# Interface changes in a nanobody designed against a Chryseobacterium NIPSNAP family protein

Target, a NIPSNAP family protein from Chryseobacterium: MYEISKENKQIFLDRFRDHALRIMKKYSFTIVSIWESEFNEKTEFVYLLEWKDENVMKTAWQGFMTDKEWKDIKMQTAKQYGNFVNEIEDRILKLTDFSPEKRLLK

Starting nanobody, numbered sequentially along the chain: DVQLQASGGGSVQAGGSLRLSCVASQNIDDLNLIGWYRQVPGSQRERVALIIDLGPTIAGSVEGRFTISRDNAKNSIYLQMNNLKPEDSAVYYCRAGLGRTYWGQGTQVTVSS

Structure prediction before any mutation:
Amino acid sequence: MYEISKENKQIFLDRFRDHALRIMKKYSFTIVSIWESEFNEKTEFVYLLEWKDENVMKTAWQGFMTDKEWKDIKMQTAKQYGNFVNEIEDRILKLTDFSPEKRLLK
Amino acid sequence: DVQLQASGGGSVQAGGSLRLSCVASQNIDDLNLIGWYRQVPGSQRERVALIIDLGPTIAGSVEGRFTISRDNAKNSIYLQMNNLKPEDSAVYYCRAGLGRTYWGQGTQVTVSS
């Protein structure tokens, strides 16, 4: 979950849609769903990822964060519009054996 | 895992200064985020300074007094704390993110009147 700037919400969403998704796919990210929310005067952006295991997750994040194209895009948009993200919250979730689906994506 | 080691806490009189240090086990340029939080017993941990993209987000109560900085060659992040007040007394934690959040062990800061 990302707490994002209300003023630059659409710029953040456009950057994610047009660039982050494509680059994440290069590093084998599996994105289940992506949501936005307004709660307690906070603008929130939430996405759910599915990982085979924690080592796969760490390798993928390392690759994505070191990707030159992604670093350049973040620098350019931050230089033009400032910071978009005020806070990041994360959780590791375990799928229960009684979930309607045994995997989130087929 | 990203391992973080925080240091530089101690006791100081009001108006004094301290510099906190946090050493990361990997290149800090490759991290999703890095920053400083603090906690007083019985309260929730609060954000002091956080870097996600270009520049820091600083808590209003410490704006103008605290400065976050980084030294990529040493994989280190610093919190310079100036004009310290008794209400700044807390355990200070550094934070790093890479897919998930990692916390350093706390360092105690005590500011006496």

All structures and outcomes here are computed, and none is measured.

## CDR2 and CDR3 contacts

The first variant combines L33A, D53G, T57L and T101Y, and scores below the starting design, which remains the reference. In an altered pose, binder L57 gains packing against target V85, N86 and E87. However, the binder loses L33's packing on target I88, D53's salt bridge to target R15 and T101's backbone hydrogen bond to target D90, which together may outweigh that gain.

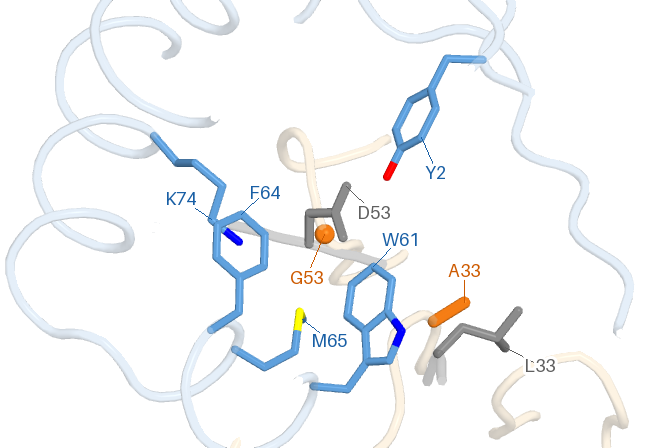
D53G and L33A near target Y2, W61, M65 and K74, with the old binder laid onto the new pose, old side chains gray, new ones orange and target residues blue. Here and below, any dashes link polar atoms that lie close in one sampled model; the text follows the consensus of the predictions, so the two can differ.

With L50I, I52L, R95S and G99F, the modelled interface deteriorates sharply. No reliable pose emerges, so the new contacts are unknown. In the reference, binder L50, I52 and R95 all engage target E87, the arginine through a salt bridge, and disturbing this cluster is one possible cause.

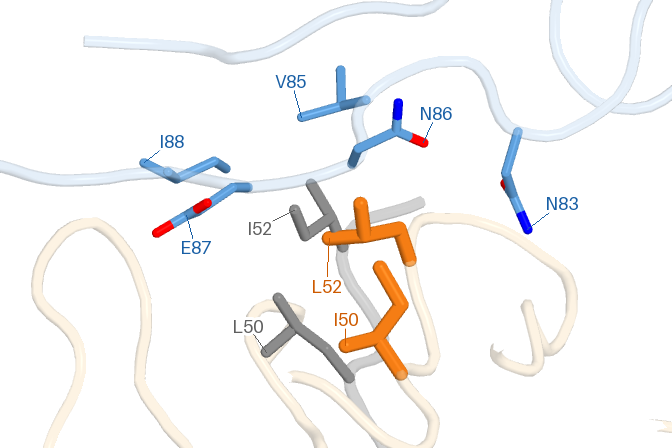
I52L and L50I beside target V85, N86, E87 and I88.

The combination of L50N, D53Q, L98T and R100K is inferior by the score. Binder K100 preserves the salt bridge to target E54, but binder Q53 loses the one to target R15. The polar replacements for both leucines barely reach the target, giving up probably useful packing on its E87, W61, Q62 and M65.

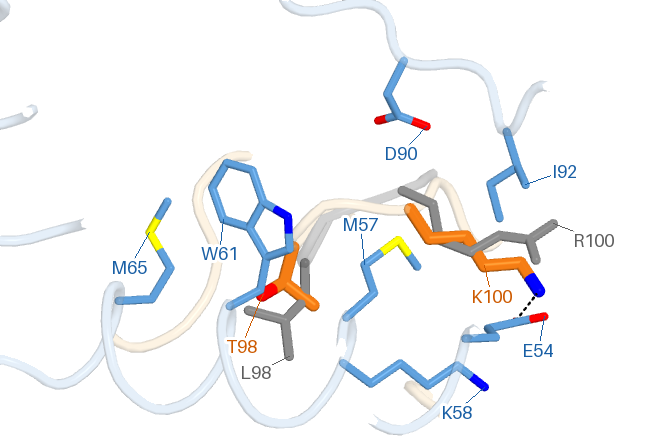
R100K and L98T among target E54, M57, K58, W61 and M65.

R100S alone scores below the reference. The short serine loses the salt bridge to target E54 and the packing on target M57, while binder L98 slips off target W61. This suggests that the position needs reach, without separating the roles of charge and packing.

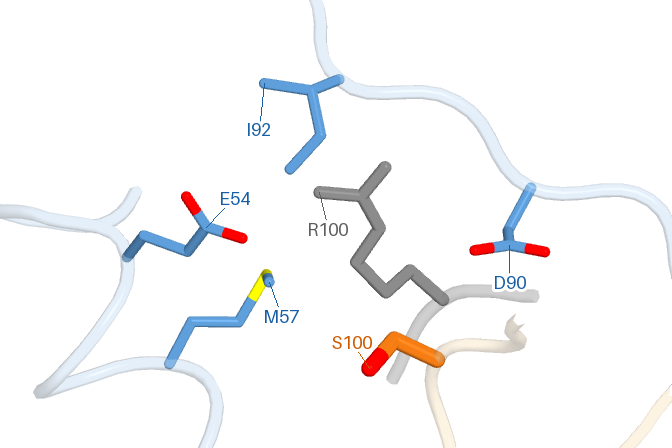
R100S near target E54, M57, D90 and I92.

P56H leaves the score essentially unchanged and is not kept. Proline only grazes target N83 and histidine finds no lasting partner, consistent with a peripheral position.

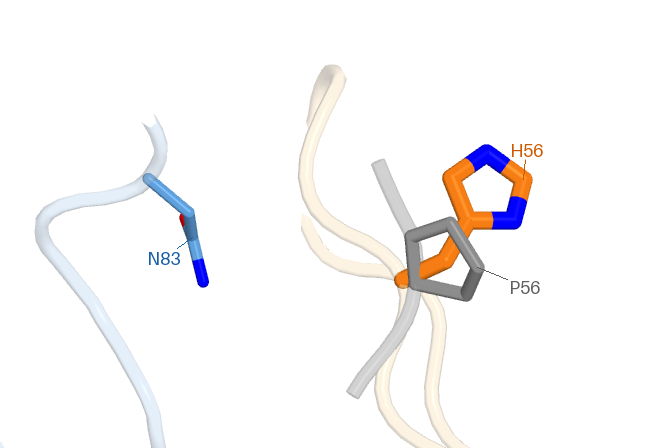
P56H beside target N83.

## Contacts with the target helices

A variant carrying L50T, L54M, G99L and Y102I scores far below the reference. Binder M54 packs on target K74, M75 and A78, and binder L99 on target M57, K58 and W61. Yet the binder loses position 50's packing on target E87, R100's packing on target M57 and T101's hydrogen bonds to target D90. A side chain in place of glycine may displace the rest of CDR3.

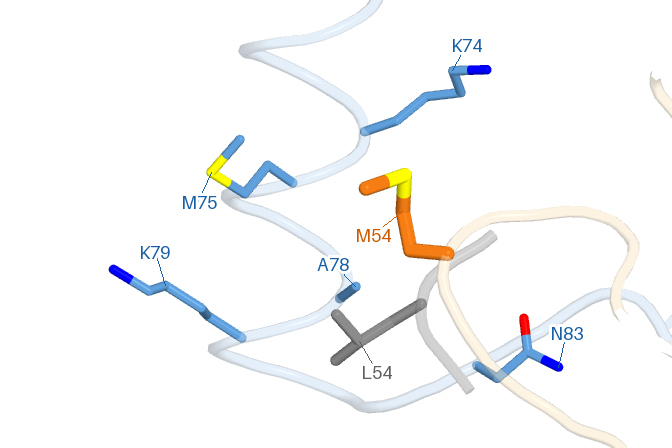
L54M beside target K74, M75, A78 and K79.

D30E scores level with the reference and is not adopted. The longer acid still rests on target T66 but trades a salt bridge with target K71 for a hydrogen bond to target Q62. Binder D53 also gains a salt bridge to target K74, and the exchanges appear to balance.

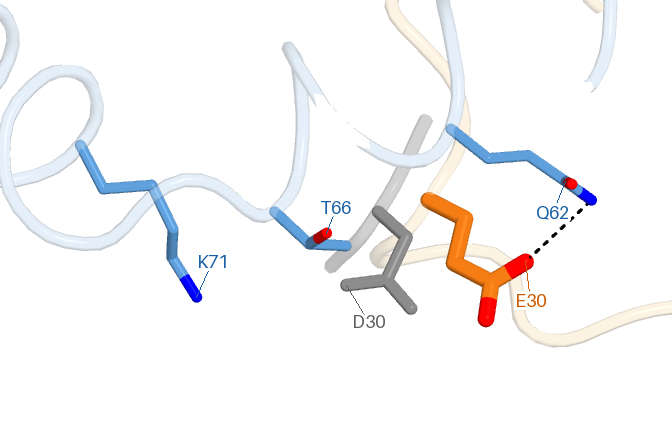
D30E among target Q62, T66 and K71.

With D53E, the modelled interface improves, and this variant becomes the reference. Glutamate keeps the salt bridge to target R15 and adds packing against target K74. Its extra methylene plausibly lets it lie along the lysine while its charge still reaches the arginine.

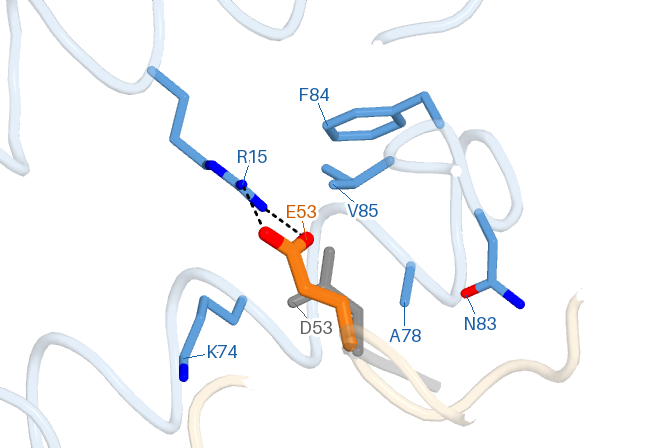
D53E near target R15, K74, F84 and V85.

Together, D30S, G55N, L98H and T101Y are far inferior by the score. Binder S30 loses the salt bridge to target K71, and binder H98 touches target W61 and M65 but no longer Q62. Binder Y101 replaces the hydrogen bonds to target D90 with packing, probably a poor exchange beside a carboxylate. A new hydrogen bond from binder N55 to the backbone of target G82 does not rescue the variant.

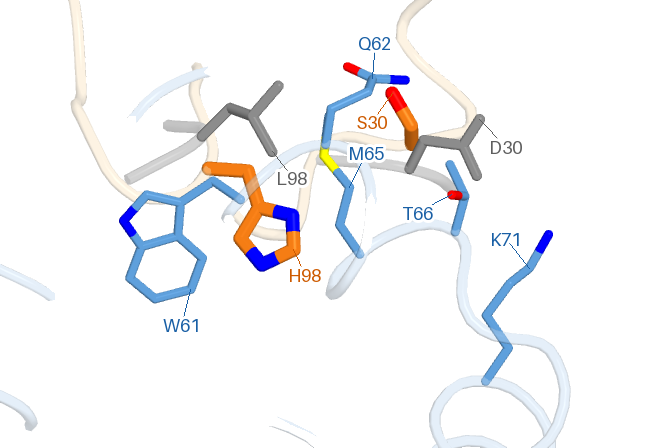
L98H and D30S near target W61, Q62, M65, T66 and K71.

The changes L33F, L54Q, L98D and G99Q make the modelled interface deteriorate greatly. Binder F33 retains packing on target I88 and binder Q99 reaches target M57 and W61. However, binder Q54 gives up packing on target M75 and A78, and binder D98 leaves target W61, Q62 and M65. That largely nonpolar patch is likely a poor home for aspartate.

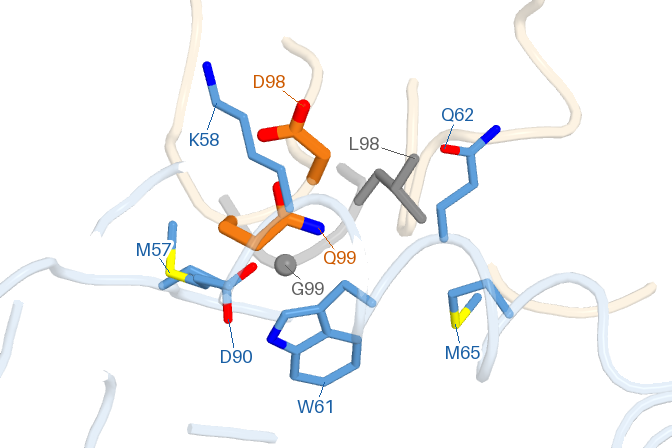
G99Q and L98D near target M57, W61, M65 and D90.

A variant with Q26S, E53Y, G99F and R100K scores far below the reference, and its pose is too uncertain to assign contacts. Tyrosine cannot reproduce binder E53's salt bridge to target R15. G99F also appeared in the earlier variant lacking a reliable pose, which casts suspicion on it without isolating its effect.

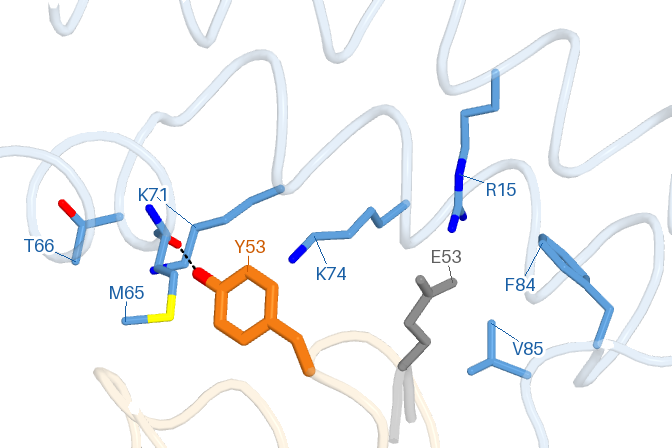
E53Y among target R15, K71, K74 and F84.

## Loops facing target A78, N83 and D90

L54G makes no appreciable difference to the score, and leucine stays. Glycine gives up the packing on target M75 and A78, suggesting that these contacts contribute little in this reference.

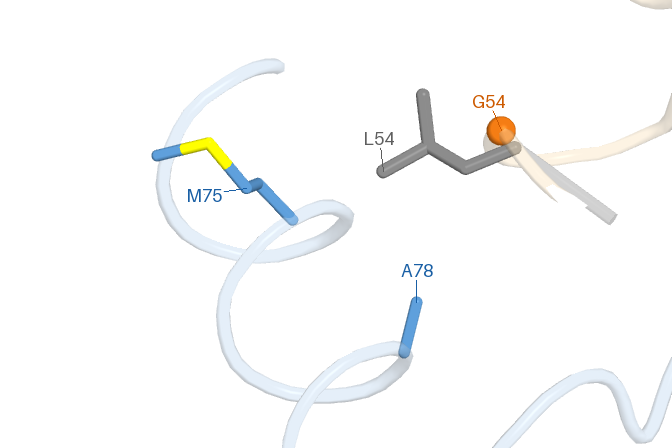
L54G beside target M75 and A78.

T101S scores on a par with the reference and is not carried forward. Serine keeps both the backbone and side-chain hydrogen bonding to target D90, so threonine's methyl group appears dispensable.

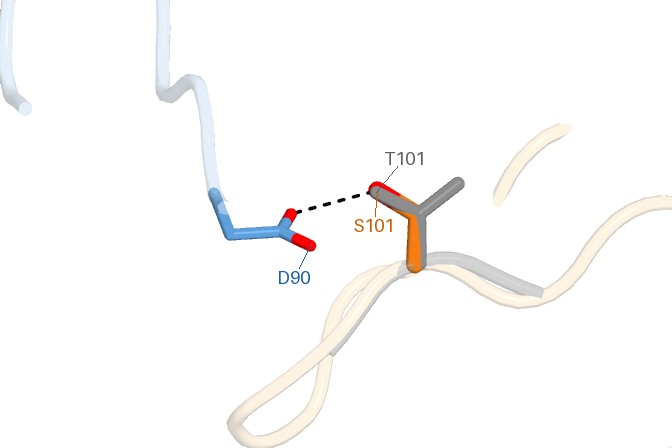
T101S beside target D90.

With E53Q, G55I, G99P and Y102H, the design is far inferior by the score. Binder Q53 reduces the salt bridge with target R15 to a hydrogen bond, while binder I55 packs on target A78 and N83. Binder P99 meets target M57 and W61, but binder L98 loses target Q62 and M65, and binder R100 loses target M57. Proline's restricted backbone may reshape CDR3 at its neighbours' expense.

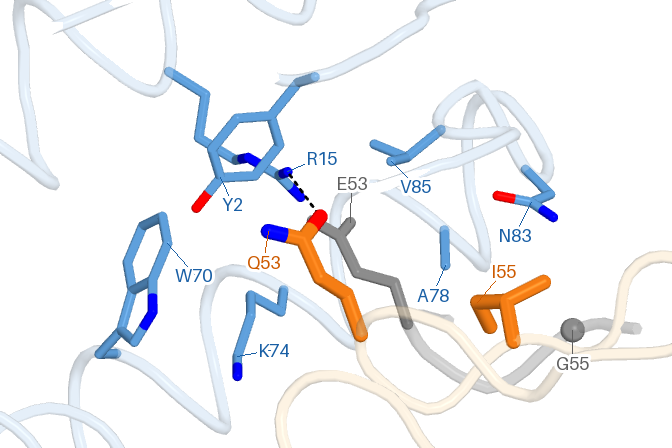
E53Q and G55I near target R15, K74, A78 and N83.

The pair D30N and G97L scores above the reference and replaces it. Binder N30 stays against target T66 and holds target K71 by a hydrogen bond instead of a salt bridge. Binder L97 packs on target I88 and D90, where glycine had no stable contact, and binder N32 gains target W61. The added packing is a plausible cause, although neither change is tested alone.

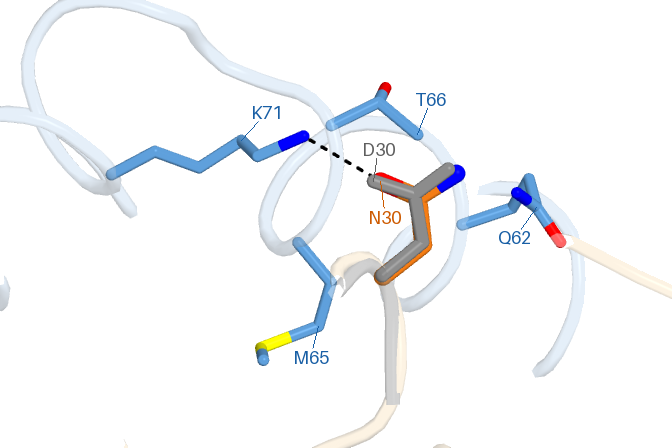
D30N among target Q62, M65, T66 and K71.

G55V alone leaves the score about where it was and is not retained. Glycine only brushes target N83 in this reference, whereas valine packs on target A78, G82 and N83. Binder L54 loses its own contact with target A78, which may cancel the gain.

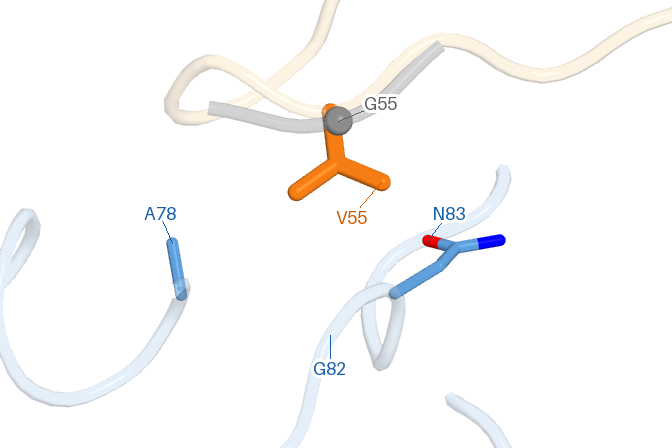
G55V beside target A78, G82 and N83.

The combination of N32Q, L54Y, G55V and R100L is superior by the score and becomes the reference. Binder Q32 keeps the contacts with target W61 and M65. Binder Y54 adds target K74 to M75 and A78, while binder V55 covers target A78, G82 and N83. Binder L100 gives up the salt bridge to target E54 but, unlike serine, still packs on target M57, suggesting that packing matters more than charge there. Broader CDR2 coverage may explain the gain, but no single change can be credited.

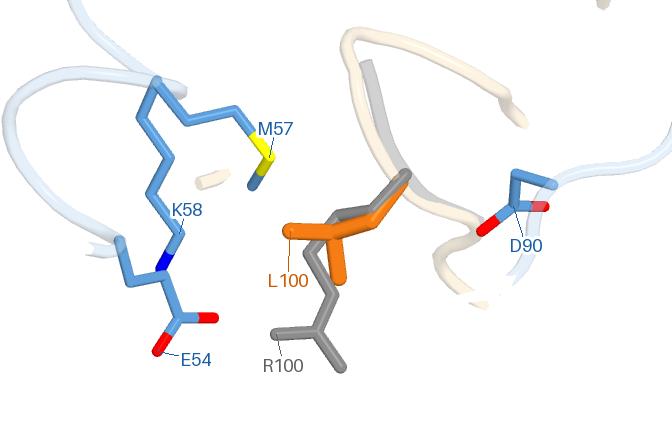
R100L near target E54, M57, K58 and D90.

## The assembled interface

This variant is the best overall and scores far above the starting design. It carries D30N, N32Q, D53E, L54Y, G55V, G97L and R100L.

Final nanobody: DVQLQASGGGSVQAGGSLRLSCVASQNIDNLQLIGWYRQVPGSQRERVALIIEYVPTIAGSVEGRFTISRDNAKNSIYLQMNNLKPEDSAVYYCRALLGLTYWGQGTQVTVSS

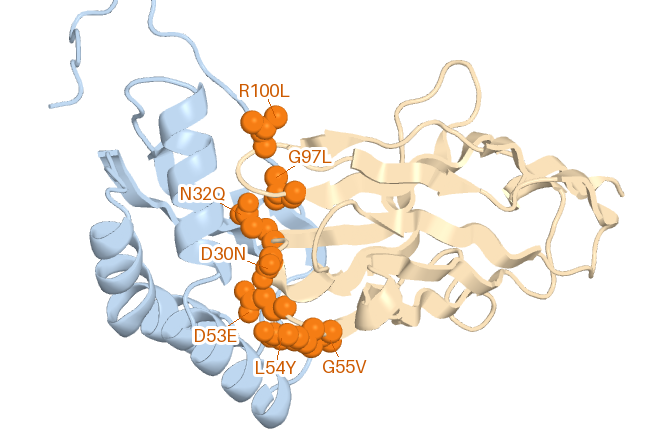
The whole final complex, with the target pale blue, the binder pale orange and side chains that differ from the start as orange spheres.

Along the target segment from V85 to D90, the predictions favor nonpolar packing from binder L33, L50, I52 and L97, together with polar partners for the acids. Binder R95 bridges target E87 and D90, binder Y37 hydrogen-bonds to target E87, and either threonine or serine at binder position 101 suits target D90. Most of these roles are inferred from contacts and combined changes.

Against the target helices, the predictions favor leucine at binder position 98 for target W61 and M65, and a side chain at 100 long enough to pack on target M57. Glutamate at binder position 53, which pairs with target R15 and packs on target K74, is the only gain traced to a single change. Binder Y54 and V55 fit together around target A78, while binder position 30 accepts an acid or asparagine.

The predictions argue against serine at binder position 100. Less directly, they disfavor removing the acid at 53, polar residues at 50 or 98, and tyrosine at 101. Binder G99 is best left alone: every variant replacing it scores far below its reference, although always alongside other changes.